Scientist: The starting design is a nanobody against a thioesterase from Tistrella.

Target: MTAAPDHLPVQEGIVSMHPFVVRRTARWSDCDPAGVVYAGRFPLYMLDACHLFGEHVLKPALPPGISHRAPGKGIEMEFLSPLWPGDVFDIEIHPGGAGAHTTHLLIAARRADDGRPVFIGRVSSIRVSDEDRTVTMPVPPALCAVLDDQAARSGPLPEILHKLSPATRFAKG

Nanobody: DVQLQESGGGLVQAGGSLRLSCAASGSIEEFQSLGWWRQAPGKEREFVARIINKDVIELADSVKGRFTISIDSAENTLALQMNRLKPEDTAVYYCFARDEYRYWGQGTQVTVSS

Folding the sequences together gives this model.
């Protein structure tokens, strides 16, 4: 008889689909010598959550032959407050805009207990040819549709993300 | 900054027709995605119709054959022609446009009486 392994406290798990939210626990192994989560881990938390978004929101909704995956174009982040070992936090993902060749995801991470912001971010991807990754390709209409449907079902974009998505509006002052 | 304004809603008897229009403060043809969603009381917002890249038209199964979506370039509006309306079509209808950002209109009420 094989005993099931103990599960990590709050495994990386999906807790909502609309909006898409992933819950994690900060681990001691993620911390720096001061006993706080090393800020260099935050991009990895974000990208892991974006992978789950691709696998659970995009992949199931796309027609066969249209991949939800595309090379990264860029990452923007703002670190807002620390995490300590054992802290539980939620990573909320919203579709951002899409250009002719690019798509974006907007991400807010908050402590699960009190909602205090930990980081925000934007992950951008660019569509390229399967045959030559230096050749840009249009964003497939099916992907646009899936992202727009997800946005429509997720409610309003959290205000803390407005500076990443509507940055042009704020700059117009 | 883009503002969307719906018009053309109202009360109509089952089997009737309505035409919704959505005016944009900028050029409607600059958006990569344009569409209509609706929300009935106590229900989640649901997709009705969209145009992607001025070319790909999609309609929800519940409205195929009855609704038509189009761009009126001269009036700078997105239109939804709704024919053979049913009580189940009763909802607030929202105009949607997307470029780098997603924009929603205020909504227009459509009520279909039996």
């Amino acid at each position: 008889m094989t005993a099931a392994p103990d599960h990590l406290p709050v495994q990386e798990g999906i807790v909502s689909m609309h909006p898409f939210v992933v819950r994690r626990t900060a681990r001691w192994s993620d911390c720096d010598p001061a006993g706080v989560v090393y800020a260099g881990r935050f991009p990895l938390y974000m990208l892991d959550a974006c992978h789950l978004f691709g696998e659970h929101v995009l992949k199931p909704a796309l027609p066969p032959g249209i991949s939800h995956r595309a090379p990264g174009k860029g990452i923007e982040m703002e670190f807002l407050s620390p995490l300590w070992p054992g802290d539980v936090f939620d990573i909320e993902i919203h579709p951002g805009g899409a250009g002719a060749h690019t798509t974006h995801l907007l991400i807010a991470a908050r402590r699960a207990d009190d909602g205090r912001p930990v980081f925000i971010g934007r992950v951008s991807s660019i569509r390229v040819s399967d045959e030559d990754r230096t050749v840009t390709m249009p964003v497939p209409p099916a992907l646009c549709a899936v992202l727009d449907d997800q946005a429509a079902r997720s409610g309003p974009l959290p205000e803390i993300l407005h500076k990443l998505s509507p940055a042009t509006r704020f700059a117009k002052g | 900054d883009v503002q969307l304004q719906e018009s053309g809603g109202g009360l109509v008897q089952a089997g009737g027709s309505l035409r919704l229009s959505c005016a944009a403060s900028g050029s409607i043809e600059e958006f990569q995605s344009l569409g209509w969603w609706r929300q009935a009381p106590g229900k989640e917002r649901e997709f009705v119709a969209r145009i992607i890249n001025k070319d790909v038209i999609e309609l929800a199964d519940s409205v195929k054959g009855r609704f038509t979506i189009s761009i009126d370039s001269a009036e700078n509006t997105l239109a939804l022609q709704m024919n053979r309306l049913k009580p189940e079509d009763t909802a607030v209808y929202y105009c949607f446009a997307r470029d780098e950002y997603r924009y929603w209109g205020q909504g227009t009420q459509v009520t279909v009486s039996s």

Numbering runs sequentially along each chain, with no antibody scheme. How does it sit?

Colleague: The structures are all predictions, and every effect on binding is judged from those models rather than measured. The nanobody lies against a target helix and the strand and loop beside it. Its Ser33, Phe96, Arg98 and Arg102 converge on the helix's Asp148, while its Arg50 pairs with Asp149. The binder's Ile52 and Val56 cover the target's Pro141, and framework Trp37 and Trp104 cover the target's Ala152. CDR3 also follows the target backbone from Pro95 to Ala98.

Scientist: In CDR3, Tyr101 contacts the target's Ser165 and Pro166. Arg102 salt-bridges to the target's Asp148, hydrogen-bonds to its Pro95 and Gly96 backbone and touches its Ala151. What does Y101W/R102Y do?

Colleague: The design ranks higher and becomes the reference. Trp101 spreads over the target's Leu106, Leu157, Leu164, Ser165 and Pro166. Tyr102 lies along the target's Pro95 to Gly97, hydrogen-bonding to its Asp148 and the Leu147 backbone. Burying more hydrophobic surface probably outweighs the lost salt bridge, though this design cannot divide the credit.

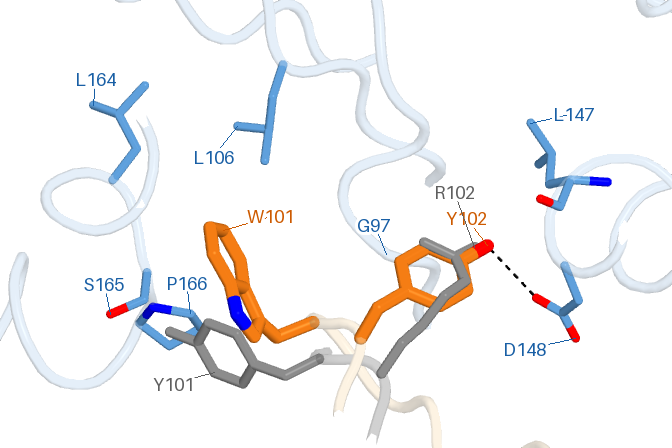
Y101W/R102Y, with old side chains gray, new ones orange and target residues blue, including Leu106, Asp148 and Leu164. These views use one predicted model apiece and draw its polar contacts as dashes; the text counts only contacts that most of the models share.

Scientist: Asn53 in CDR2 has no lasting contact with the target. What about N53Y?

Colleague: The modelled interaction gets stronger, and this is the new reference. Tyr53 reaches the target's Val139 and Pro141 and hydrogen-bonds to the Val139 backbone. A larger, less polar side chain seems to suit that nonpolar edge.

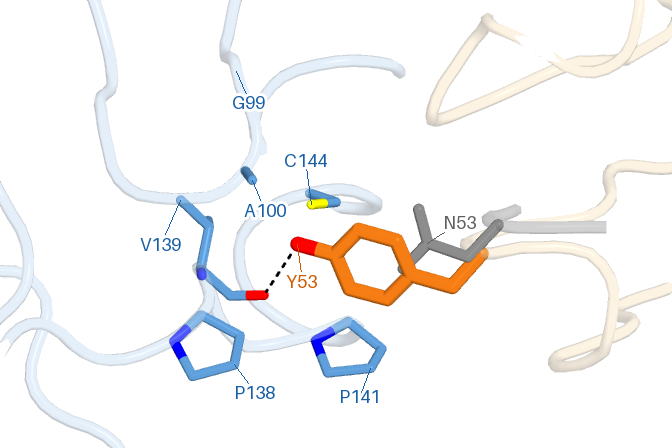
N53Y near the target's Val139 and Pro141.

Scientist: Ser33 in CDR1 hydrogen-bonds to the target's Asp148. And S33D?

Colleague: It ranks far worse, and the complex has no reliable pose. The likely cause is that a hydrogen-bond donor gives way to a negative charge, right beside another carboxylate. Ser33 stays.

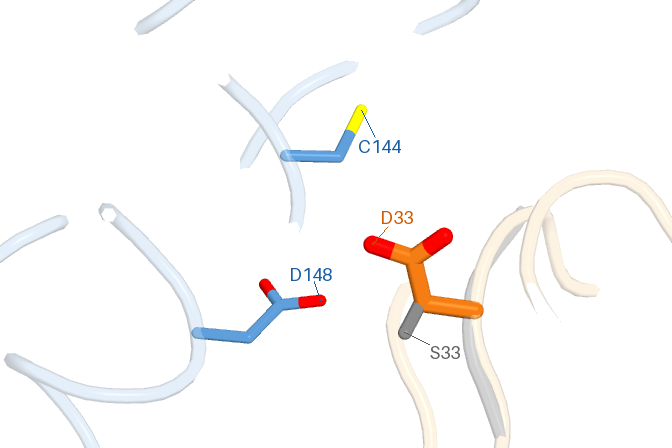
S33D overlaid on the reference pose, with the target's Cys144 and Asp148.

Scientist: Take Q32V/R98N/E100D. Gln32 touches the target's Gly99. Arg98 contacts the target's Gly97, Ala98 and Cys144 and salt-bridges to its Asp148. Glu100 now hydrogen-bonds to the target's Thr102 and His104.

Colleague: Together they are predicted to be helpful, and all three enter the reference. Val32 still touches the target's Gly99. Asn98 hydrogen-bonds to the target's Asp148 and Ala98 backbone, and Asp100 to its His104 and the Ala98 and Gly99 backbone. Trp101 gains a backbone bond to the target's Gly96. Shorter side chains may let CDR3 settle closer to the strand, but no substitution is isolated here.

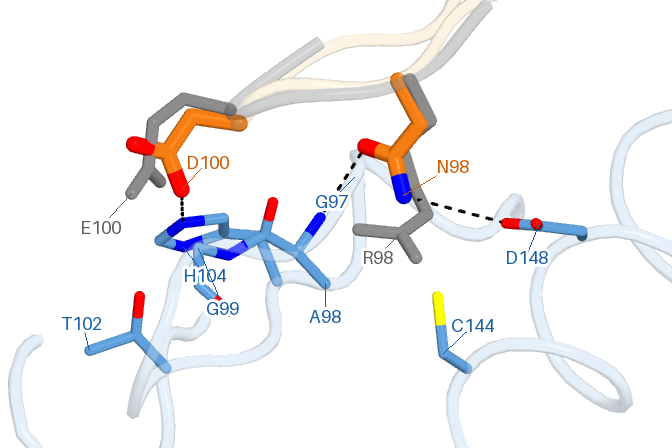
R98N and E100D among the target's Gly97, Ala98, His104 and Asp148.

Scientist: So Asp100 holds the target's Ala98, Gly99 and His104. What happens with D100E alone?

Colleague: It is predicted to be harmless, ranking about level, and the reference keeps Asp100. Glu100 preserves the bonds to the target's Ala98 and His104. Some backbone-directed bonds from the binder's Trp101 and Tyr102 disappear without evident cost, so either acid appears to fit.

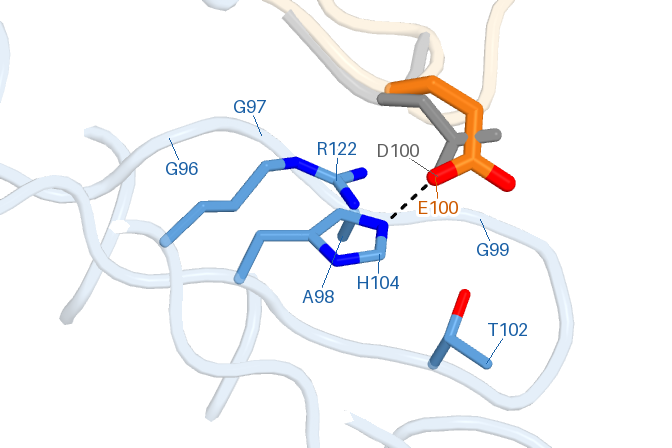
D100E beside the target's Ala98, Gly99 and His104.

Scientist: Now R50I/D100E. That same acid swap by the target's His104 comes with a change at Arg50, which rests on the target's Ala145 and salt-bridges to its Asp149.

Colleague: The design ranks far lower, with no dependable placement. Since D100E alone is neutral, R50I is the probable cause. Isoleucine can neither reach nor balance the target's Asp149 as arginine does.

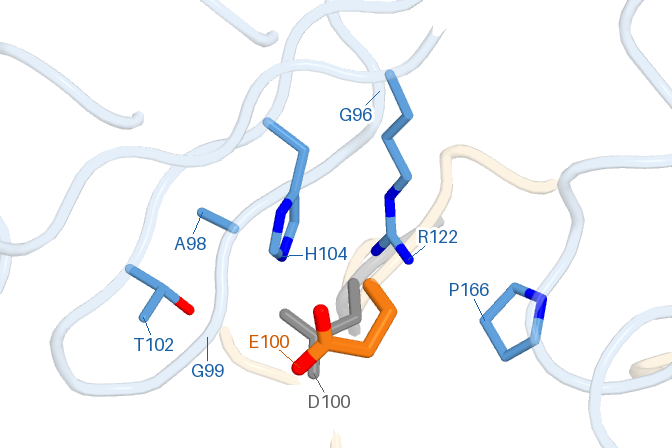
D100E overlaid on the reference pose, near the target's Ala98 and His104.

Scientist: What about I52L/N98F/D100W? Ile52 covers the target's Pro141, Cys144 and Ala145. Asn98 bonds to the target's Ala98 and Asp148, and Asp100 to its loop backbone and His104.

Colleague: The modelled interaction gets much weaker. Leu52 loses the target's Ala145, Phe98 keeps only its Gly97, and Trp100 turns toward its Pro166, Ala167 and Arg169. The hydrogen bonds from both CDR3 positions vanish. I infer that large rings are poor replacements for those polar links, although Leu52 may contribute.

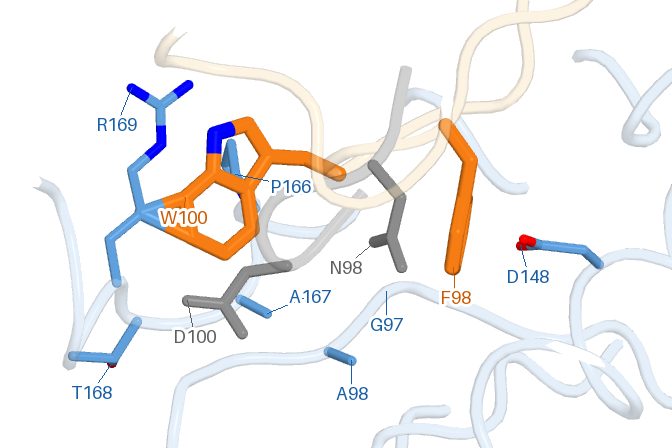
N98F and D100W with the target's Gly97, Asp148, Pro166 and Arg169.

Scientist: Consider Y53S/D100Q/Y102E. Tyr53 sits on the target's Val139 and Pro141, Asp100 binds its His104, and Tyr102 bridges its strand and Asp148.

Colleague: That ranks far worse, and no convincing pose emerges. Glu102 would put a negative charge near the target's Asp148, a plausible problem. But two rings and the charge at binder position 100 go at once, so the blame cannot be assigned.

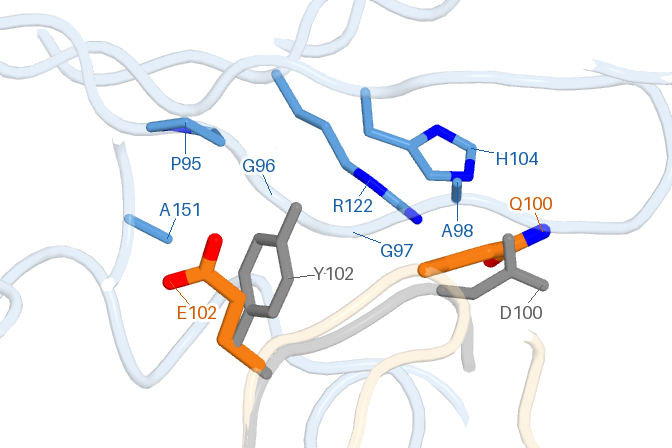
D100Q and Y102E overlaid on the reference pose, with the target's Pro95, Gly97 and His104.

Scientist: Glu58 only grazes the target's Ala145, and Phe96 leans on its Asp148. How does E58I/F96M fare?

Colleague: The ranking hardly moves, and the reference stands. Ile58 makes no persistent contact, while Met96 takes over the packing against the target's Asp148. Apparently binder position 58 is peripheral, and position 96 can work without a ring.

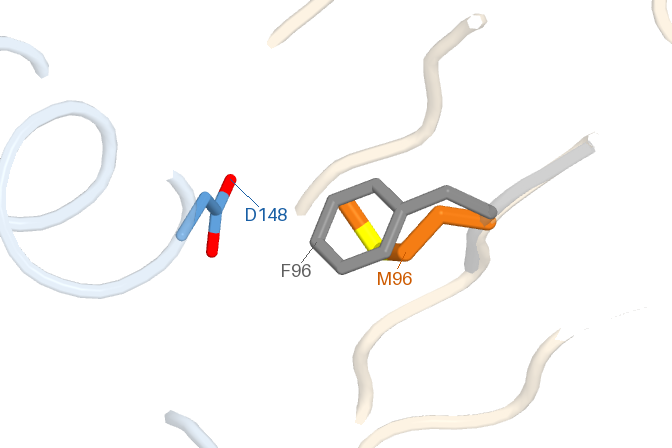
F96M beside the target's Asp148.

Scientist: N98R/D100E restores two starting residues, replacing Asn98, bonded to the target's Ala98 and Asp148, and Asp100, bonded to its His104 and loop backbone. What follows?

Colleague: It ranks lower. Arg98 regains the salt bridge to the target's Asp148 and the contact with its Cys144, and Glu100 bonds to its Thr102 and His104. Trp101 loses its backbone bond to the target's Gly96, but that also happens with the neutral D100E. The comparison points to arginine as the cost. Compact asparagine may simply fit better, though the contacts don't show why.

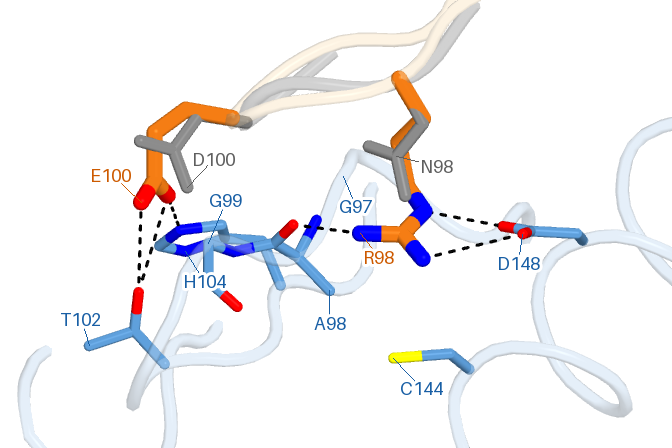
N98R and D100E near the target's Thr102, His104, Cys144 and Asp148.

Scientist: And S33T/D100Y/Y102R? Ser33 and Tyr102 both hydrogen-bond to the target's Asp148, with the tyrosine also lining its strand, and Asp100 holds its His104.

Colleague: The combination is predicted to be harmful. Thr33 keeps the bond to the target's Asp148 and Arg102 forms a salt bridge there, but the binder's Asn98 loses its own bond to that residue. Tyr100 leaves the target's His104 for its Ala171 and Lys172. Any of these could matter, and once again an added salt bridge fails to rescue a design.

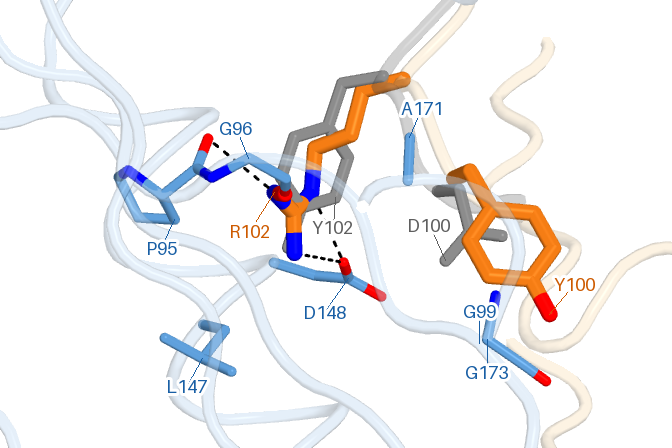
D100Y and Y102R with the target's Pro95, Asp148 and Ala171.

Scientist: In R50Y/I52D/Y102S, the old residues are Arg50 on the target's Asp149, Ile52 on its Pro141, Cys144 and Ala145, and Tyr102 between its strand and helix. What is the prediction?

Colleague: A far lower rank, with no trustworthy pose. The design removes a charge pair, puts an acid on a nonpolar patch and shrinks a well-packed ring. Each could be enough by itself.

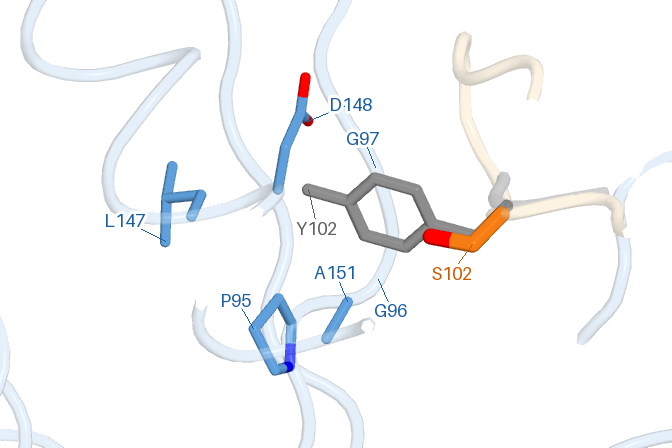
Y102S overlaid on the reference pose, near the target's Pro95, Gly96 and Asp148.

Scientist: Asp99 in CDR3 just brushes the target's Ala98. Does D99F change anything?

Colleague: The modelled interaction gets weaker. Phe99 makes equally slight contact, and the binder's Trp37 loses the target's Arg153, which also happens with the neutral E58I/F96M. The contacts therefore explain little. Perhaps the aspartate supports the shape of CDR3.

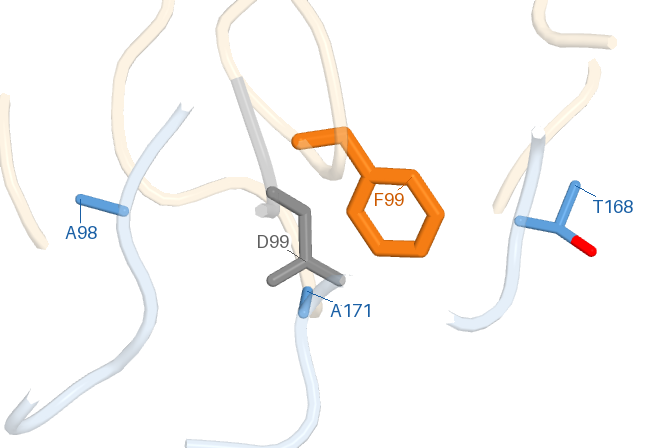
D99F with the target's Ala98, Thr168 and Ala171.

Scientist: What of D100E/W101Y? Asp100 bonds to the target's His104 and loop, while Trp101 covers its Leu106, Leu157, His162 and Leu164 to Pro166.

Colleague: This design ranks worse. Glu100 remains well connected, but Tyr101 touches only the target's Arg122, Ser165 and Pro166, abandoning the leucines. With D100E neutral alone, the loss probably comes from the smaller ring failing to fill that hydrophobic patch.

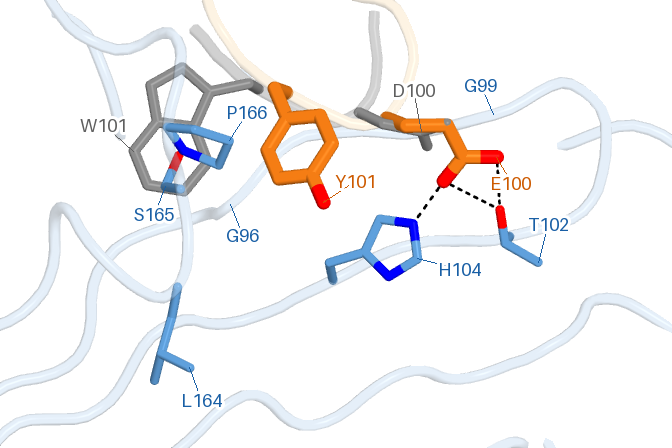
D100E and W101Y with the target's His104, Leu164, Ser165 and Pro166.

Scientist: Val32 touches the target's Gly99, and Arg50 contacts its Ala145 and Asp149. How about V32F/R50K?

Colleague: The pair is predicted to be very harmful. Phe32 spreads across the target's Ala98 to Ala100 and Cys144, while Lys50 pairs with its Asp148 instead of Asp149. The binder's Ser33 loses its bond to Asp148, and Ile52 slips off the target's Pro141. Either substitution might be displacing the nanobody, so added contacts and a conserved charge are no guarantee.

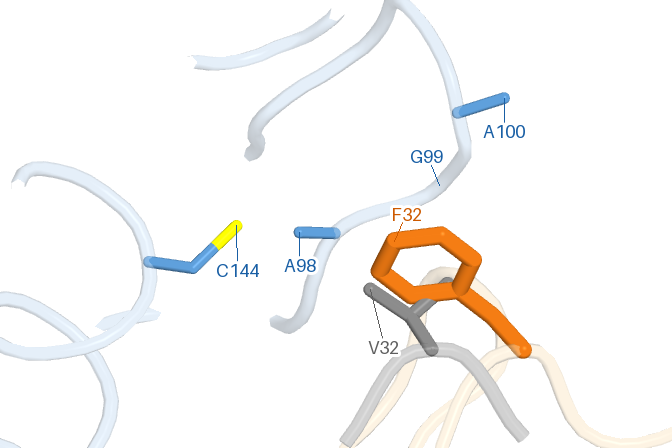
V32F against the target's Ala98, Gly99, Ala100 and Cys144.

Scientist: Tyr53 lies on the target's Val139 and Pro141, with a hydrogen bond to the Val139 backbone. And Y53I?

Colleague: It ranks much the same, so Tyr53 stays. Ile53 only skims those two target residues and makes no hydrogen bond. That bond thus seems dispensable. Hydrophobic character may be what tyrosine and isoleucine offer over asparagine, though such light contact leaves this uncertain.

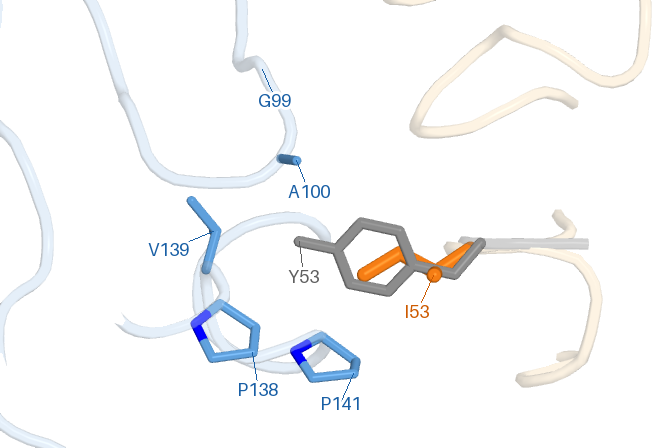
Y53I near the target's Val139 and Pro141.

Scientist: Take I52K/Y102F. Ile52 covers the target's Pro141, Cys144 and Ala145, and Tyr102 hydrogen-bonds to its Leu147 and Asp148.

Colleague: The design ranks far lower and has no credible pose. Lysine would bring a charge onto a nonpolar surface, and phenylalanine lacks the hydroxyl for hydrogen bonding. Both are plausible causes, and they cannot be separated here.

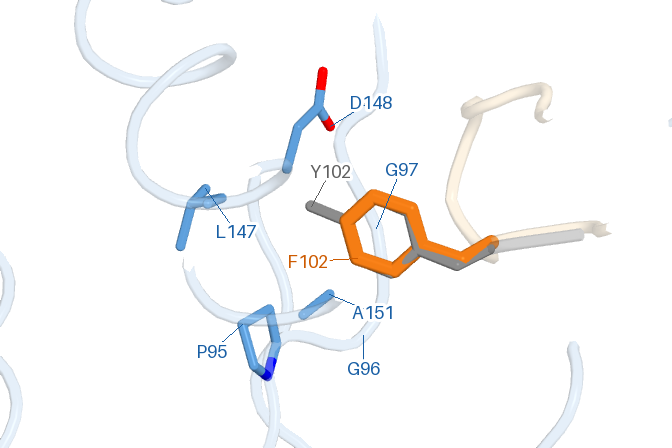
Y102F overlaid on the reference pose, with the target's Gly96, Leu147 and Asp148.

Scientist: Which design comes out best overall?

Colleague: The one carrying Q32V/N53Y/R98N/E100D/Y101W/R102Y. It ranks far higher than the start, and its interface is predicted with confidence.

Final sequence: DVQLQESGGGLVQAGGSLRLSCAASGSIEEFVSLGWWRQAPGKEREFVARIIYKDVIELADSVKGRFTISIDSAENTLALQMNRLKPEDTAVYYCFANDDWYYWGQGTQVTVSS

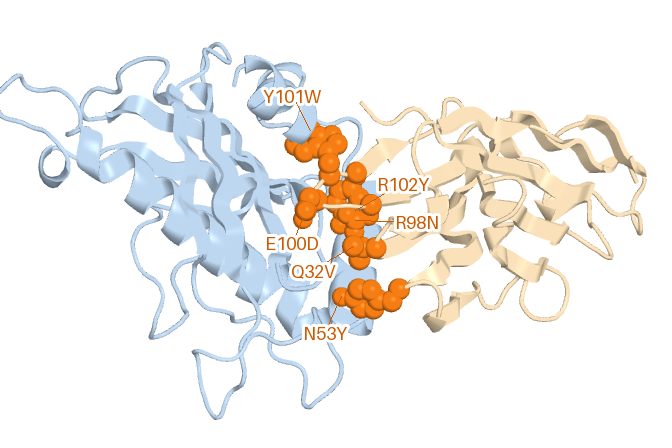
The final complex, with the target pale blue, the binder pale orange and side chains that differ from the start as orange spheres.

Scientist: What does this target want from a binder?

Colleague: The predictions favor neutral hydrogen-bond donors around the target's Asp148, supplied by the binder's Ser33, Asn98 and Tyr102, and Arg50 opposite the target's Asp149. They favor Trp101 on the target's leucine patch, Ile52 on its Pro141 and Ala145, and either acid at binder position 100 beside its His104. Binder position 53 accepts tyrosine or isoleucine, and 58 and 96 show some latitude.

They disfavor an acid at binder position 33, phenylalanine at 99 and, by inference, arginine at 98 and tyrosine at 101. Every design that replaces Arg50, charges position 52, puts a large ring at 100 or gives up Tyr102 also ranks lower. Those changes always come with others, so they are warnings rather than individual verdicts.